Side-chain replacements in a minibinder against lasso peptide biosynthesis B2 protein

The target was the lasso peptide biosynthesis B2 protein from Isoptericola.

Target sequence: MSGADVARRAARRLGRVPVALGAAGRVLAAEALLRTTRLPTMARLMGTPLASRDDAASAVAGPLDLSDAEARRMRAVGRVLRLSPFGSTCLRRALCAGHALRRRGPRLVVGVAKRDGVVSAHAWLVVDGVNLDPDGSVEFLPLSLGEGSVTA

Starting minibinder: MEDPIERIKSALKTLSEEDLKVFLRKFAEYLSDPDRKEKFREQFREEFTERYPDSADQADFVFQIFEHLINQAGDNPGQKEYLLEFFELFFPP

This is the structural model for those sequences.
Amino acid sequence: MSGADVARRAARRLGRVPVALGAAGRVLAAEALLRTTRLPTMARLMGTPLASRDDAASAVAGPLDLSDAEARRMRAVGRVLRLSPFGSTCLRRALCAGHALRRRGPRLVVGVAKRDGVVSAHAWLVVDGVNLDPDGSVEFLPLSLGEGSVTA
Amino acid sequence: MEDPIERIKSALKTLSEEDLKVFLRKFAEYLSDPDRKEKFREQFREEFTERYPDSADQADFVFQIFEHLINQAGDNPGQKEYLLEFFELFFPP
């Protein structure tokens, strides 16, 4: 193994520490907001405001190409949440992922479903008209939670 | 009032938009106090979990949706239909 190889491996490990700290910060911020604010405020402060009805209804299923940095932040959020004492709920995942992608202008969609007398709620992201959870959101009816649904 | 969920359902069906705005804004103001909000959230969680034990882990999220819809309808009573849809889905007769 060359000295350049060792240096590259060390640099990658050092790069993972800031990404992991960033993810931990996102998880803690989301938890603080969940305890102190309401849904539209927490979504806005995390950089992923609630979707309008038009944004939710027009979103298409499909993959979104993430940069390597974006993918790393998303994976780190997932890892930190799975280890978190707060749990890895869909709302926490969507808020933290939304903040990790906040420069892409994400919108938070909230949907509901009822099947065989069992009701559930789900949260996911839309970015550039793409639904980032097409398989998990397919049975959910988006709610009109944003003010954009009533603006003419 | 003995059951605030039933009180809100009744108000949605019977009050004028002006009176409904006042009712919902007073209820939202009541929930703005952290202690009252936590007590109501606990009651909400218990009622939701009794009705939907398989979805018990979602009670806090459903409460966040509920609180948002209350404020939305209180700010704009023309949006009361979304709150009505919520109650018809989660708390049917």

All structures and outcomes described here were computed, not measured.

H68A, in the binder's fourth helix, raised predicted affinity. The histidine had rested against target P40 and L145, while alanine kept only the P40 contact. Elsewhere, binder E67 and E85 formed salt bridges with target R38 and R53, and binder S55 settled against target V119. The smaller side chain may have let the surfaces fit together better. This became the working design.

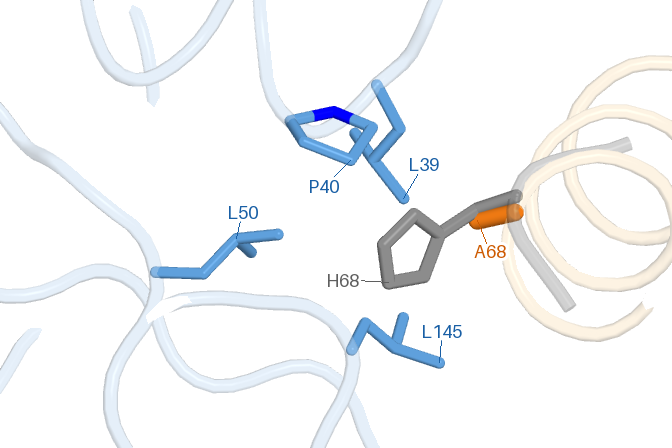
H68A near target L39, P40, L50 and L145, with the old side chain gray, the new one orange and target residues blue. The close-ups each come from a single predicted structure, whose polar contacts are dashed; the text goes by what most predictions agree on, which may be fewer bonds.

K37R, in the third helix, outperformed the working design in silico and was kept. Lysine had only grazed target R38, and arginine brought a like charge close to it, which hardly explains a gain. The benefit may have come from the accompanying shifts: binder L31 gained a backbone hydrogen bond to R38, and binder Q64 traded a bond to the backbone of target L34 for one to T37.

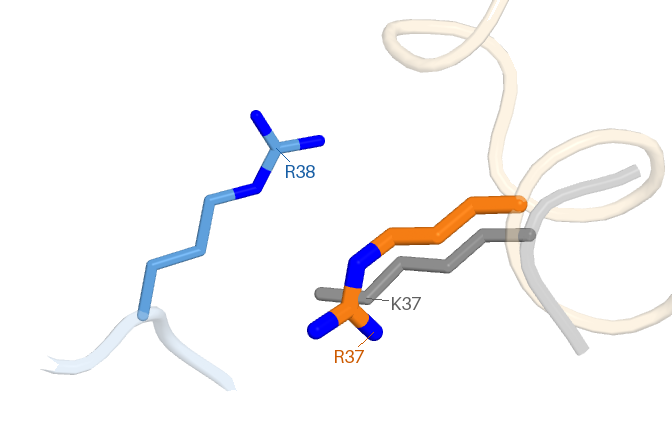
K37R beside target R38.

With A28D, in the second helix, predicted affinity decreased, so alanine stayed. Aspartate made a salt bridge with target R38 from a position that had no steady contact before. However, binder L31 lost its bond to R38, and binder Q64 lost its bonds to the target backbone at T37 and L39. The new charge pair apparently cost more than it contributed.

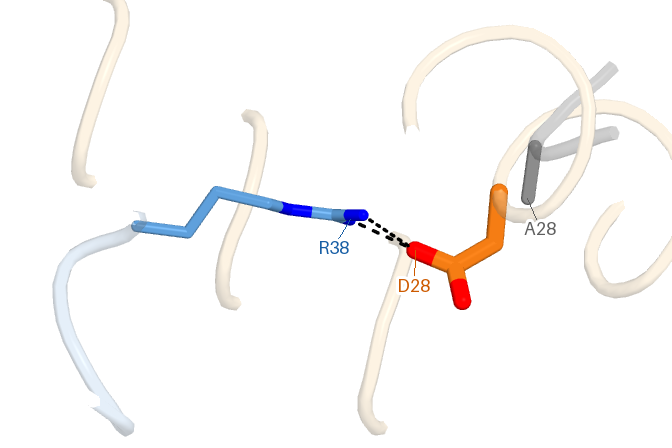
A28D beside target R38.

L31F+Q79A+E85T was predicted to bind more tightly and became the working design. Position 31 lost its backbone bond to target R38, position 79 lost a faint contact with target S149, and position 85 exchanged its salt bridge with target R53 for a light touch on L141. Binder Y82 gained packing against target L143. That nonpolar contact may have helped, but no single replacement could be credited.

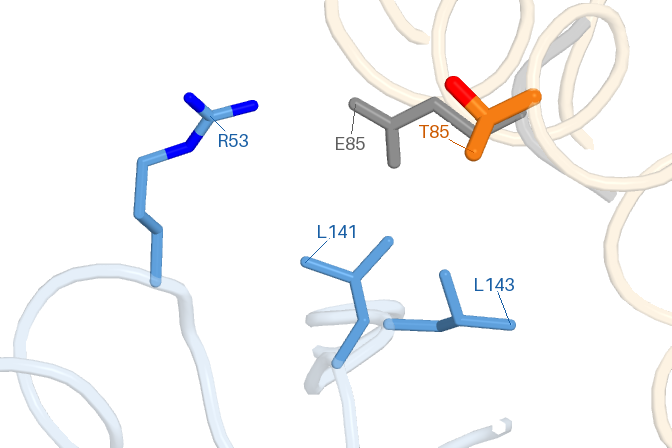
E85T with target R53, L141 and L143.

Q58D+Q64M+E67D, all in the fourth helix, left predicted affinity about the same and was not adopted. D58 still lay against target S120 but lost glutamine's packing and backbone bond at A121. M64 replaced a bond to the backbone of target L39 with nonpolar contacts to L34 and L91, and D67 preserved the salt bridge with target R38. Gains and losses may have cancelled.

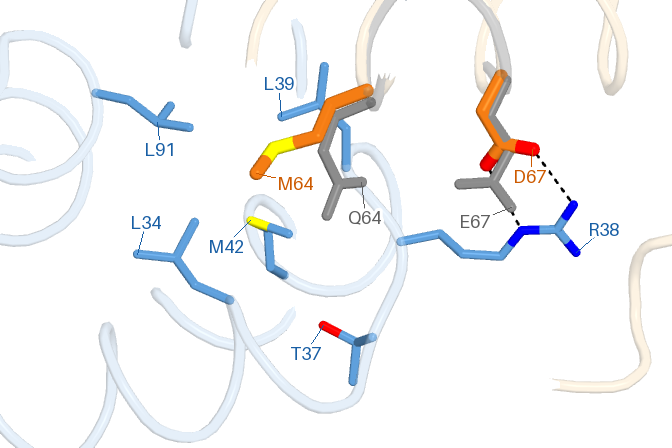
Q64M and E67D with target L34, T37, R38, L39, M42 and L91.

Q58N+E67I+F90L was far inferior by the score and was discarded. The shorter N58 bonded to the backbone of target V119, giving up S120 and A121. Uncharged I67 could not pair with target R38, and L90, in the fifth helix, held target V119 but lost V112. Since Q58D had also lost A121 in a design that held level, the missing salt bridge and aromatic ring were the likelier causes.

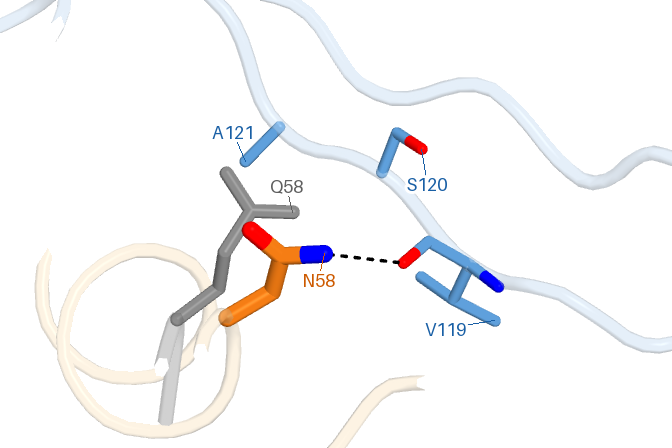
Q58N with target V119, S120 and A121.

R37S+F61L+P92L was predicted to bind much more weakly and was dropped. Serine replaced arginine's packing against target R38 with a hydrogen bond, and position 92, in the terminal loop, lost a slight contact with target K114. Binder F61 had spread across target C90, L91, V110, A121, H122 and A123, whereas leucine reached only A121 and H122. Underfilling this largely nonpolar site was a plausible cause, though it was not tested alone.

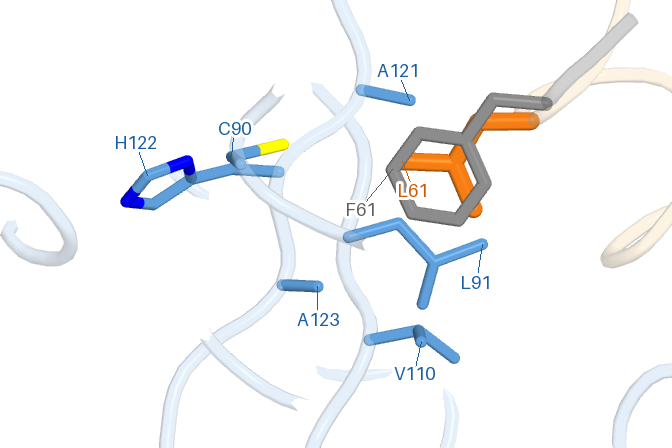
F61L with target C90, L91, V110, A121, H122 and A123.

L69Y, in the fourth helix, lowered predicted affinity sharply, and leucine was retained. Tyrosine kept leucine's contact with target L145 and added L143, but binder Y82 lost its own hold on L143. The larger ring seemed to compete with a neighbor for the same surface.

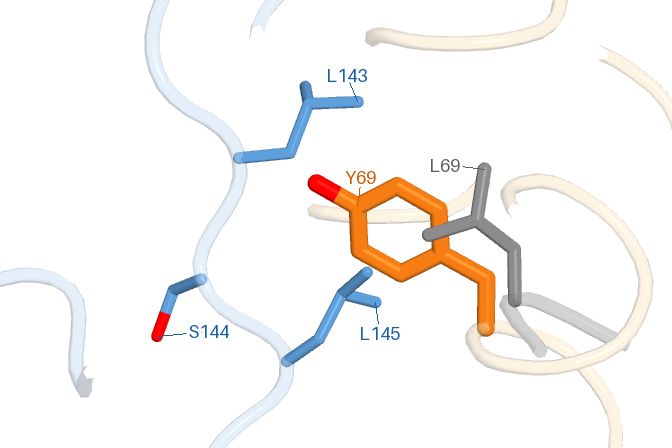
L69Y with target L143, S144 and L145.

T85V, in the fifth helix, made essentially no difference in silico and was not kept. Both of these similarly shaped side chains just brushed target L141, so exchanging a hydroxyl for a methyl group probably had little to act on.

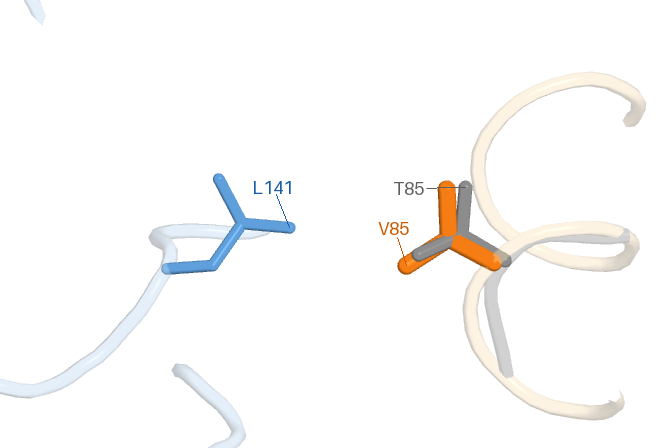
T85V beside target L141.

Predicted affinity also held steady with Q72K, in the fourth helix, and glutamine remained. Glutamine had packed against target L145 and bonded to its backbone. Lysine lay along S144 and L145 and bonded to the backbone of G146, suggesting that either long polar side chain could serve.

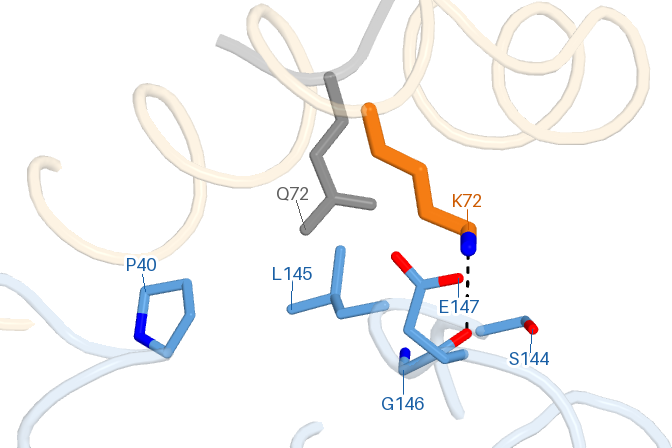
Q72K with target P40, S144, L145, G146 and E147.

Y52K+E67D+F90I underperformed by a wide margin in silico and was set aside. Binder Y52, in a loop, had bonded to target K114 and covered V119, while lysine lay against V118 instead. Nearby, binder S55 lost its bond to the V119 backbone. I90 lost target V112, as leucine had. D67 kept its salt bridge and had appeared in a neutral design, so suspicion fell on the loss of the aromatic side chains.

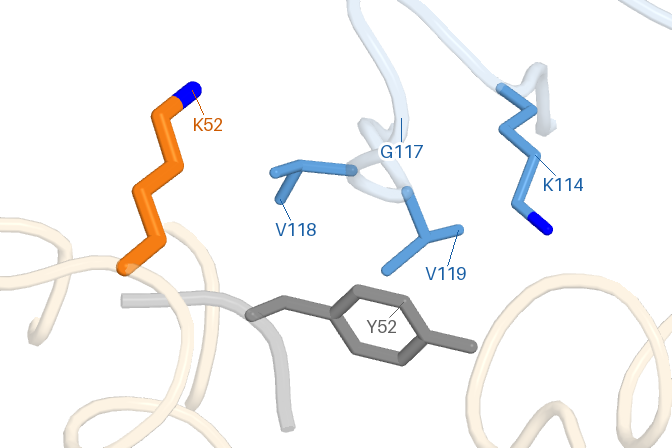
Y52K with target K114, G117, V118 and V119.

S32A, in the second helix, was about level by the score and was not carried forward. Serine and alanine each made only glancing contact with target R38, consistent with a position at the edge of the interface.

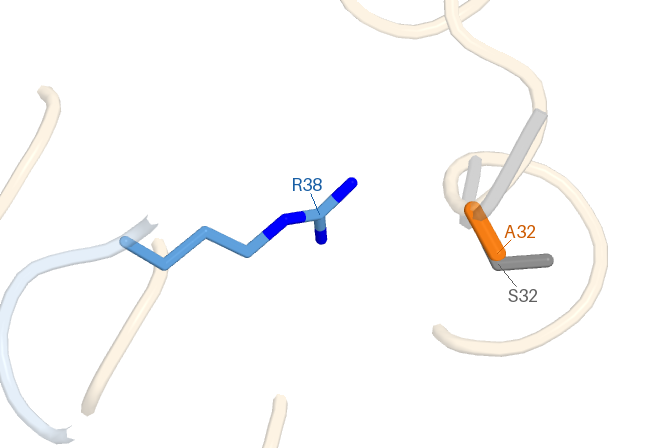
S32A beside target R38.

For F31W+F48W+E67S, predicted affinity was much lower, and the working design stood. The tryptophans added no contacts over the phenylalanines: W31 skimmed target R38, and W48, in the third helix, still rested on target V119. S67 lost the salt bridge and packing with R38. This echoed the design containing E67I, although the bulkier rings could also have contributed.

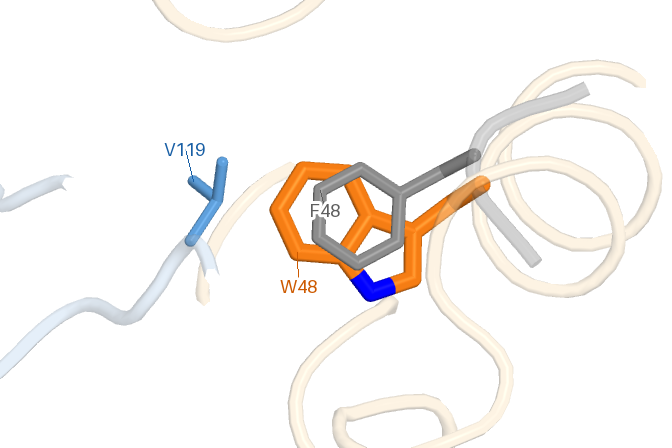
F48W beside target V119.

F61M was predicted to bind more weakly and was rejected. Methionine reached most of phenylalanine's partners but missed target V110, and binder L89 lost its contact with target V112. As a lone replacement, it gave more direct evidence that this site favored a broad, rigid ring over a flexible chain.

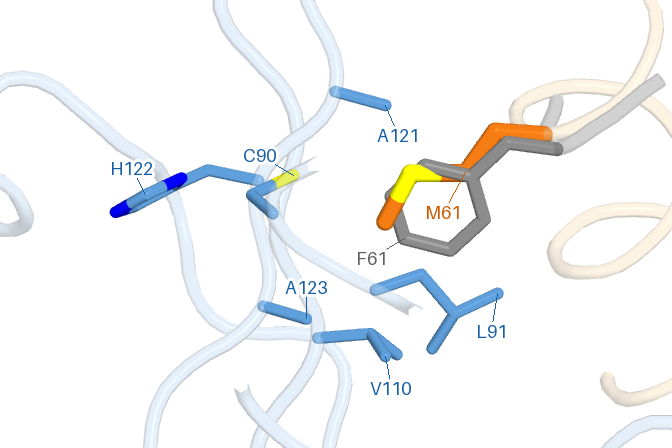
F61M with target C90, L91, V110, A121, H122 and A123.

I65V, one helical turn away, underperformed in silico, so isoleucine stayed. Both residues packed against target V110, and the contact pattern did not explain the decline. Valine, one carbon smaller, may have filled the space less snugly.

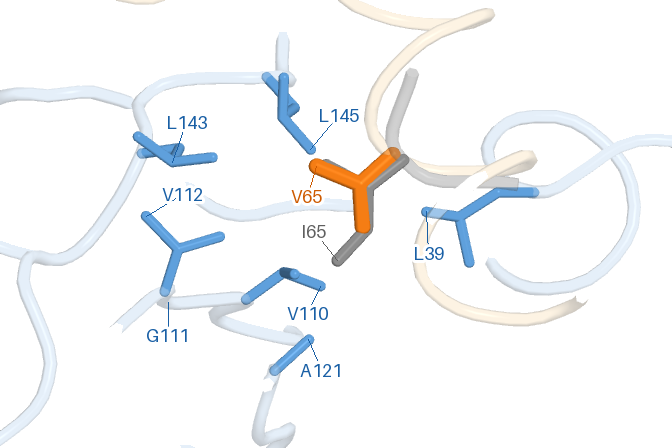
I65V with target L39, V110, G111, V112, A121, L143 and L145.

F31Y+F48Y+S55Y brought a large decrease in predicted affinity and was not adopted. Y31 remained marginal to target R38. Y48 exchanged packing on target V119 for a bond to its backbone, while Y55 gave up serine's bond and packing there to lie on V118 and S120. Binder A68 also lost target P40, and binder L89 lost a backbone bond to target K114. The added bulk may have shifted the binder's seating more widely.

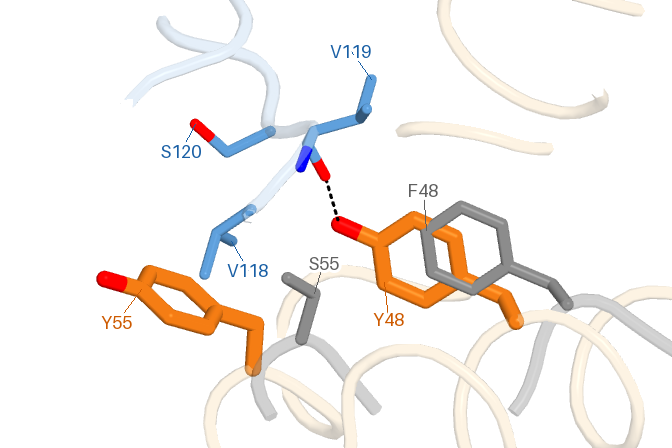
S55Y and F48Y with target V118, V119 and S120.

The best design overall was therefore L31F+K37R+H68A+Q79A+E85T. It had a confidently modelled interface and was predicted to bind much more tightly than the starting minibinder.

Final sequence: MEDPIERIKSALKTLSEEDLKVFLRKFAEYFSDPDRREKFREQFREEFTERYPDSADQADFVFQIFEALINQAGDNPGAKEYLLTFFELFFPP

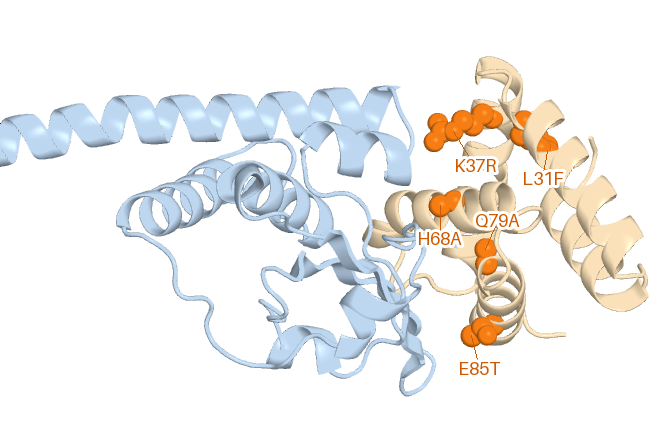
The final complex, with the target pale blue, the binder pale orange and side chains that differ from the start as orange spheres.

The predictions favored a binder that filled the target's nonpolar surfaces closely: phenylalanine at binder position 61 over target C90, L91, V110 and A121 to A123, isoleucine at 65 against V110, and leucine at 69 against L145, leaving L143 to binder Y82. Position 68, facing target P40, did better with alanine than histidine. With less certainty, since these positions changed only in combinations, the predictions favored binder F48, Y52 and F90 around target V119, a small hydrogen-bonding residue at 55, and an acidic residue at 67 to pair with target R38. Arginine was preferred to lysine at 37, while 32, 72 and 85 tolerated the replacements tried. The changes to avoid were shrinking 61 or 65, crowding 69, and adding a salt bridge at the expense of existing backbone hydrogen bonds.